Interviewer: The target is a DUF1507 family protein from Gemella, possibly a single domain of it: MQDNIFSIKVKNKIEKDIKKIEDLIEAQLSLRKYRECPLYQDVIDTHIYGISKELELAVEVGLLPKKYSNTVLEELENKLNNMYLNLEQKVSK

The starting minibinder is: MSKFERIVEKLFRPLRGLGFSKEQESVVKKLLKAFLKYLLDDIDDEEFRSSIKEILSGVSREDRRDIFSKFGGASPAVAAVFAIMWQFFQQ

This is the structural model for those sequences.
């Protein structure tokens, strides 16, 4: 029971962090100045790095299964790639 | 021992052989506790950053450098966590 509560909390934290990245990318792709700003891209990359390391540590201390971490990272990568691809298509129209 | 404290000990165990003083161990444990609270969503980004700054503000610049230089001997996950905390401290 105690393990489920901590696991749920960590999962919620990861979901919040992913949402922050999504919001940053949506803002980046909506504004030319952000698309061309290396500092803004560094902020996004730092958040992605942070999520990967939060997952890695959570797995190491037994709060999350490794399979869950791999699934989240794969889904995150796919989602982010789709966000960039979809917006590029819309801009070209 | 509580689940929280067991996890902190799991995080700290790989660090025992790195030559931290008793005062440095106290700082490291405080940092690990703050990170675990952050990971459990018990504190937000700003609360986490403030906790790191408060913990490290009482530590000399030389001791801060010494503490963070020793994480090369830690597990990759723990070393990465301390790199994240160092970045939060710099902000």
């Amino acid at each position: 029971m105690q393990d489920n509560i901590f696991s749920i909390k960590v999962k919620n934290k990861i979901e919040k962090d992913i949402k922050k990245i999504e919001d940053l990318i949506e803002a980046q792709l909506s504004l030319r100045k952000y698309r061309e700003c290396p500092l803004y891209q560094d902020v996004i990359d730092t958040h992605i790095y942070g999520i990967s390391k939060e997952l890695e540590l959570a797995v190491e201390v037994g709060l999350l299964p490794k399979k869950y971490s791999n699934t989240v990272l794969e889904e995150l990568e796919n989602k982010l790639n789709n966000m960039y691809l979809n917006l590029e298509q819309k801009v070209s129209k | 021992m509580s689940k929280f404290e067991r996890i902190v000990e799991k995080l700290f165990r790989p660090l025992r052989g790195l030559g931290f003083s008793k005062e440095q161990e106290s700082v490291v444990k405080k940092l690990l506790k703050a990170f675990l609270k952050y990971l459990l969503d018990d504190i937000d980004d700003e609360e986490f950053r403030s906790s790191i700054k408060e913990i490290l503000s009482g530590v000399s610049r030389e001791d801060r450098r010494d503490i963070f230089s020793k994480f090369g001997g830690a597990s990759p996950a723990v070393a990465a966590v301390f790199a994240i905390m160092w970045q939060f401290f710099q902000q």

Designer: All structures and binding effects here are predictions from modelled interfaces, not measurements.

Interviewer: Is V28→I + A83→D expected to enhance or reduce affinity?

Designer: It is expected to enhance it. The binder's A83 has no stable contact, whereas D83 hydrogen-bonds to the target's Y49, whose hydroxyl suits a carboxylate partner. Position 28 makes no lasting contact either way, and the binder's K3 loses its salt bridge to the target's D3. The new hydrogen bond is the likelier cause, though neither swap is tried alone. This becomes the parent.

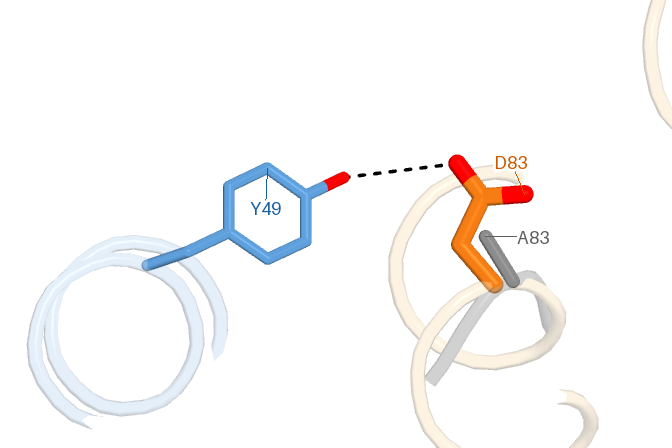
A83→D beside the target's Y49, with the old side chain gray, the new one orange and target residues blue. The close-ups each come from a single predicted structure, whose polar contacts are dashed; the description keeps to bonds found in a majority of the models.

Interviewer: Does I84→Y weaken or strengthen binding?

Designer: It is predicted to strengthen it. In the binder's helix 5, I84 only grazes the target's Y49, G50 and K53, while tyrosine lies against them. Glycine has no side chain, so G50 plausibly leaves room for a broad ring. Some contacts shift elsewhere, but the parent now carries Y84.

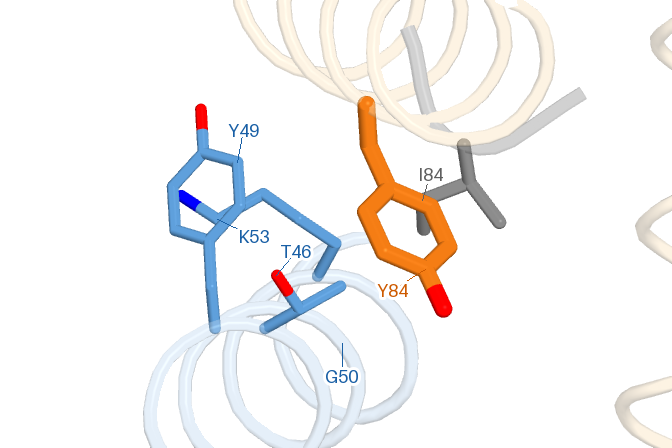
I84→Y with the target's T46, Y49, G50 and K53.

Interviewer: What does K3→E do to complex formation?

Designer: It is predicted to leave it about unaffected. In this parent, K3 in helix 1 again forms a salt bridge with the target's D3 and touches Q2 and F6. Glutamate loses the bridge but keeps F6 and hydrogen-bonds to the target's N4, which may compensate. The parent stays.

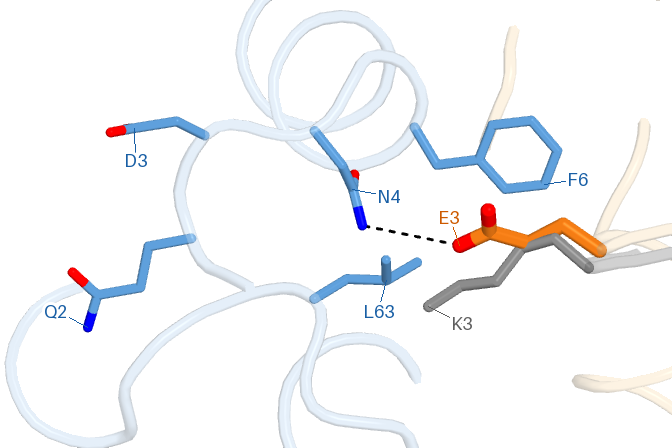
K3→E near the target's Q2, D3, N4 and F6.

Interviewer: How does Y38→S + A77→I compare with the parent?

Designer: It probably underperforms by far. Y38, in the binder's helix 2, rests against the target's K13 and hydrogen-bonds to it, and serine keeps neither interaction. The binder also shifts, so position 77 leaves the target's E56 and E60 for the target's L39. Either the lost ring or the added bulk could be responsible.

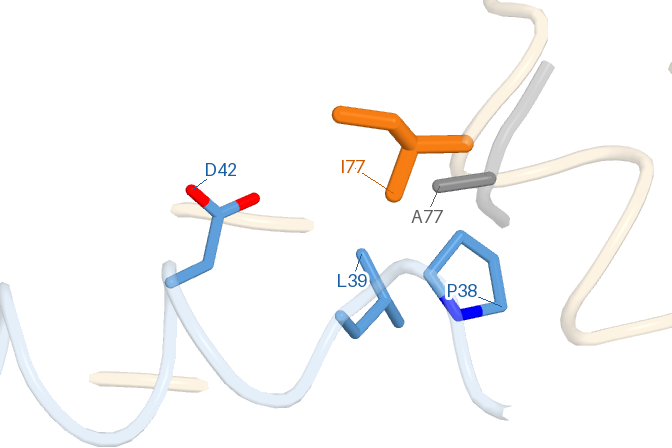
A77→I near the target's P38, L39 and D42, with the old binder laid onto the new pose.

Interviewer: Should F35→L + A80→F raise or lower affinity?

Designer: It is expected to lower it. F35 in helix 2 spans the target's K53, E54 and L57, while leucine keeps only L57. F80 leans on the target's Y49 and K53, which alanine only brushes, but the binder's D83 and Y84 both lose their hold on Y49. The new ring may crowd them, though the swaps can't be separated.

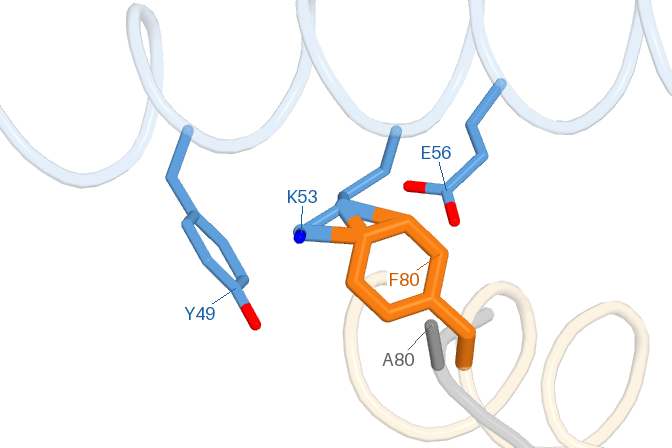
A80→F beside the target's Y49, K53 and E56.

Interviewer: Is binding stronger or weaker with Q90→L?

Designer: Weaker, by prediction. Neither residue, in the binder's tail, makes a lasting contact with the target, so the contacts don't explain this result.

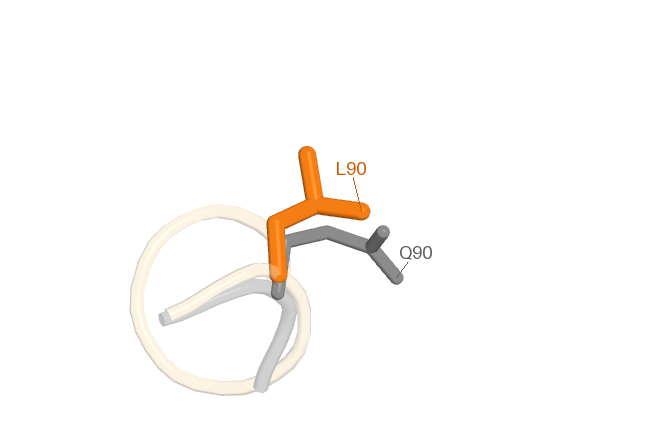
Q90→L, with no target residue close enough to draw.

Interviewer: How does the complex fare with D45→W + A77→Y?

Designer: Its formation is predicted to be strongly disfavoured. In the parent, the binder's D45 forms a salt bridge with the target's K20, and A77 sits against E56 and E60. The variant has no reliable placement, so its contacts are unknown. Tyrosine may be too large for alanine's spot, but tryptophan could share the blame.

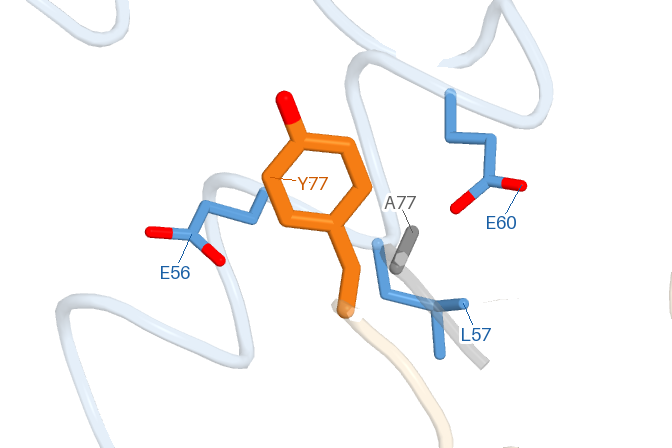
A77→Y with the target's E56, L57 and E60.

Interviewer: How does Y38→W measure up against the parent?

Designer: It probably falls far short. Tryptophan still touches the target's K13 and adds E54, but the hydrogen bond to K13 disappears, and the binder's D41 no longer rests on the target's K16. As this swap comes alone, it suggests the site needs tyrosine's shape or hydroxyl, and that aromatic surface isn't enough.

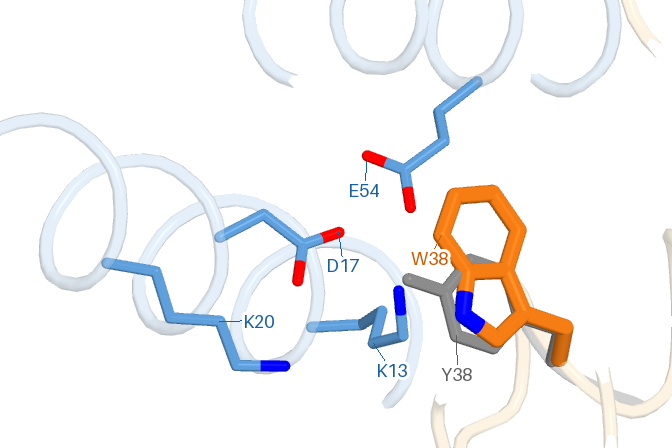
Y38→W among the target's K13, D17, K20 and E54.

Interviewer: What is expected for affinity with D45→F + A80→G?

Designer: It is expected to rise. Position 45, in helix 3, trades its salt bridge with the target's K20 for ring contact with H47. Exposed salt bridges often contribute little, so that may be a good exchange. G80, like alanine, only skims the target's Y49 and K53, while the binder's A77 regains contact with the target's L57. Neither swap earns the credit alone, and both enter the parent.

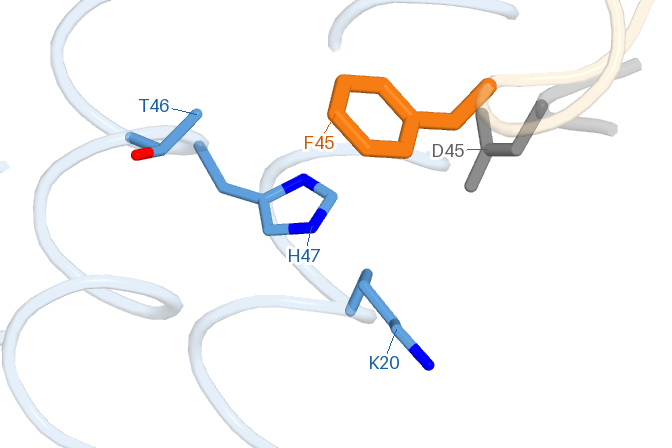
D45→F with the target's K20, T46 and H47.

Interviewer: Does L40→W + F45→V tighten or loosen binding?

Designer: It is predicted to loosen it. W40, at the end of helix 2, keeps leucine's contacts with the target's F6 and K9 and adds L63, but the binder's I7 loses F6. Valine at 45 hardly reaches the target's H47. Crowding near F6 or the missing ring could outweigh the new contacts the binder's tail makes with the target's T46.

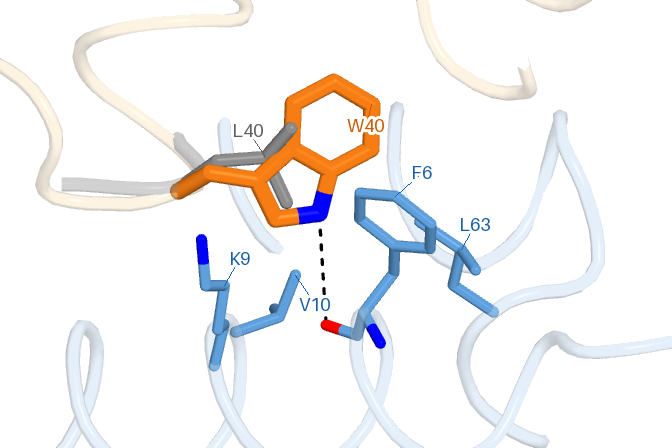
L40→W beside the target's F6, K9, V10 and L63.

Interviewer: What happens to complex formation with F45→N + G80→W?

Designer: It is predicted to be disfavoured. Asparagine gives up the contact with the target's H47. W80 covers the target's Y49, G50 and K53, but the binder's L11 loses L57 and its F35 loses K53. This again fits a ring helping at 45, bulk hurting at 80, or both.

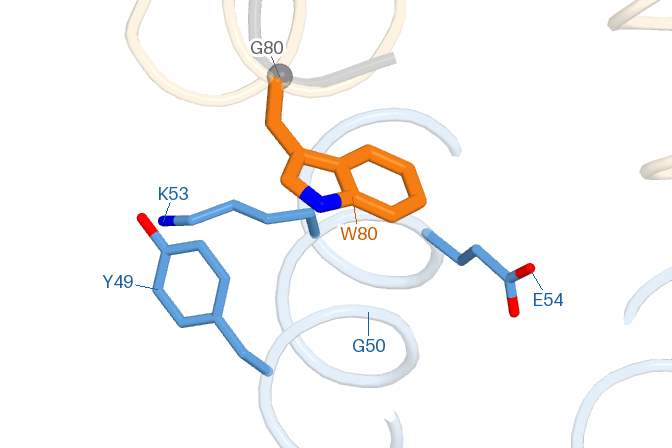
G80→W near the target's Y49, G50, K53 and E54, with the old binder laid onto the new pose.

Interviewer: Where does L39→H + Y84→T stand relative to the parent?

Designer: Probably far below it, and the model can't place it with confidence. The binder's L39 normally meets the target's V10 and E54, while Y84 covers T46, Y49, G50 and K53. Given tyrosine's earlier gain, losing that ring is a plausible cause, though histidine may also fit poorly.

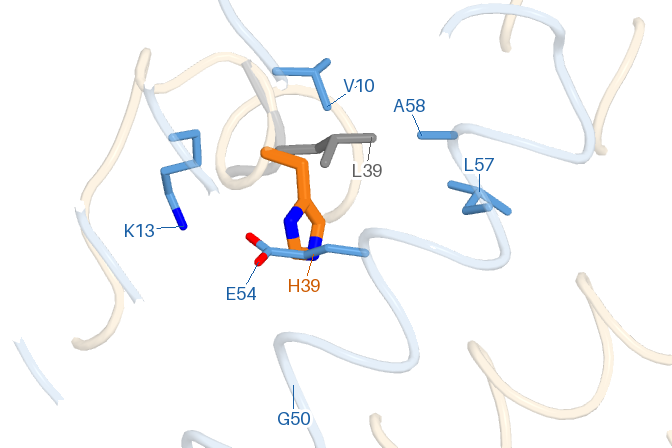
L39→H near the target's V10, K13, E54 and L57, with the variant laid onto the earlier design's pose.

Interviewer: Is F4→R + L39→M expected to help or hurt affinity?

Designer: It is expected to do neither. Methionine keeps leucine's contacts with the target's V10 and E54 and extends to L57 and A58. Arginine lies closer against the target's F6 than phenylalanine does, but brings a positive charge near the target's K9. The effects may cancel, or both may be small. The parent stays.

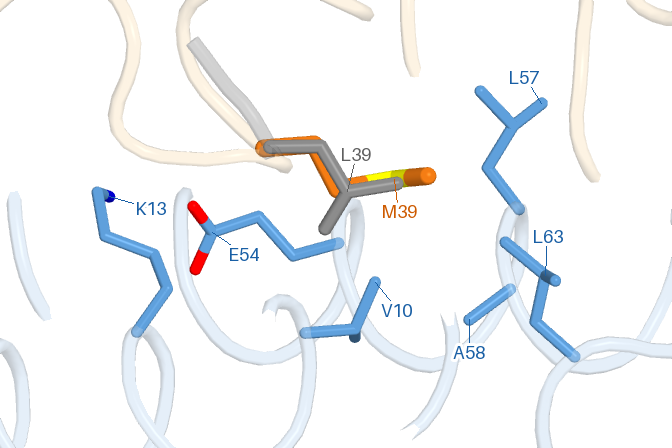
L39→M among the target's V10, K13, E54, L57 and A58.

Interviewer: Does F88→S strengthen or weaken binding?

Designer: Neither, as predicted binding holds steady. Both residues, late in helix 5, only brush the target's T46, so the ring seems to add little. The parent keeps F88.

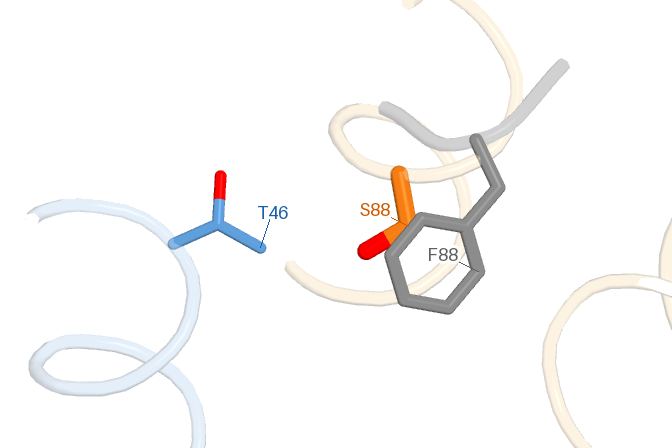
F88→S beside the target's T46.

Interviewer: How does L39→S affect complex formation?

Designer: It is predicted to leave it about unchanged. Serine only grazes the target's V10 and E54, where leucine sits firmly, along with K9 and K13. Since methionine's longer reach brings no clear gain either, contact from this position appears to matter little. The parent keeps leucine.

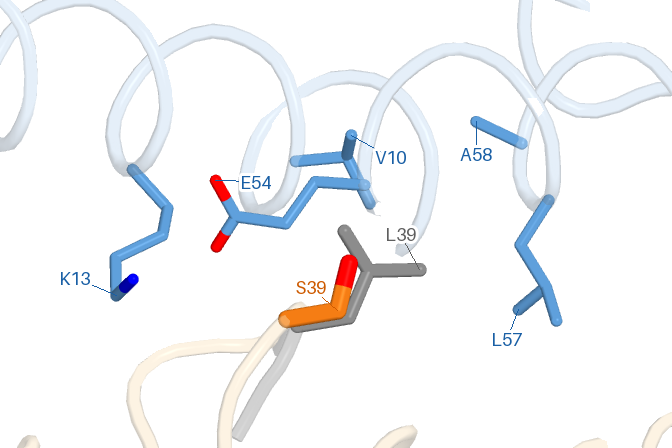
L39→S with the target's V10, K13, E54, L57 and A58.

Interviewer: How does L40→V + A77→L do against the parent?

Designer: It probably underperforms. Valine keeps the target's K9 but loses F6, as does the binder's I7. L77 touches the same target residues as alanine, E56, L57 and E60, while the binder's V81 loses L57. A shorter residue at 40 and a larger one at 77 could each loosen the fit.

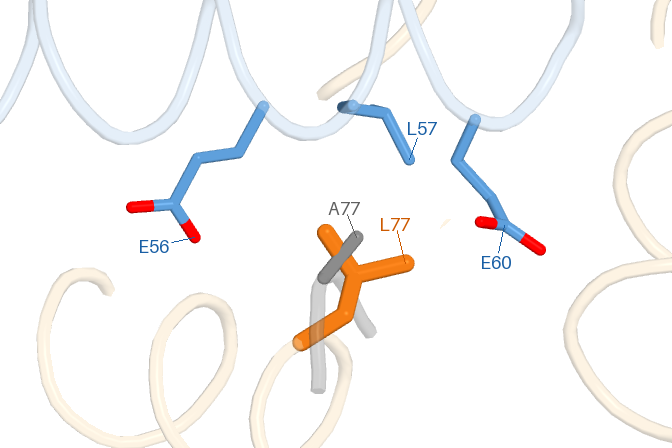
A77→L against the target's E56, L57 and E60.

Interviewer: Which design comes out best overall?

Designer: The one carrying V28→I + D45→F + A80→G + A83→D + I84→Y. It has a confidently modelled interface and is predicted to bind far better than the start: MSKFERIVEKLFRPLRGLGFSKEQESVIKKLLKAFLKYLLDDIDFEEFRSSIKEILSGVSREDRRDIFSKFGGASPAVAGVFDYMWQFFQQ

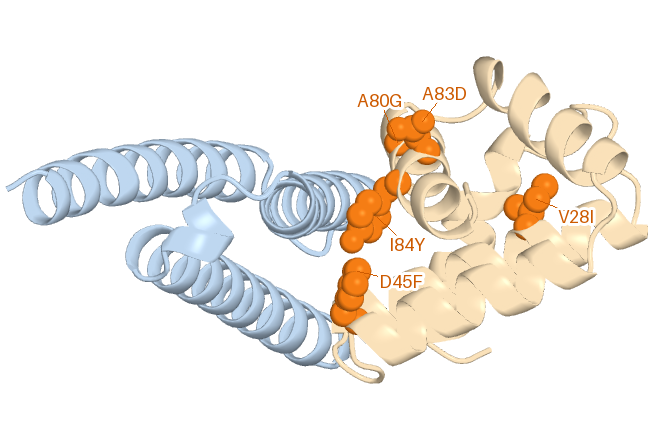
The final complex, with the target pale blue, the binder pale orange and side chains that differ from the start as orange spheres.

Interviewer: What does this target want from a binder?

Designer: The predictions most clearly favour tyrosine at binder position 38, hydrogen-bonded to the target's K13, and at 84, lying over Y49, G50 and K53. From paired swaps, they tentatively favour aspartate at 83 for the target's Y49, phenylalanine at 45 for H47, phenylalanine at 35 for K53, E54 and L57, and leucine at 40 for F6 and K9. The binder's hydrophobic I7, L11 and V81 cover the target's F6, L57 and V61 between them, though they are never varied.

Positions 3, 39 and 88 tolerate some change. The predictions argue against tryptophan at 38, leucine at 90 and bulk at 77 or 80, although every enlargement at those last two positions comes with another swap. They favour small residues there, plausibly so that neighbouring side chains can keep their hold on the target.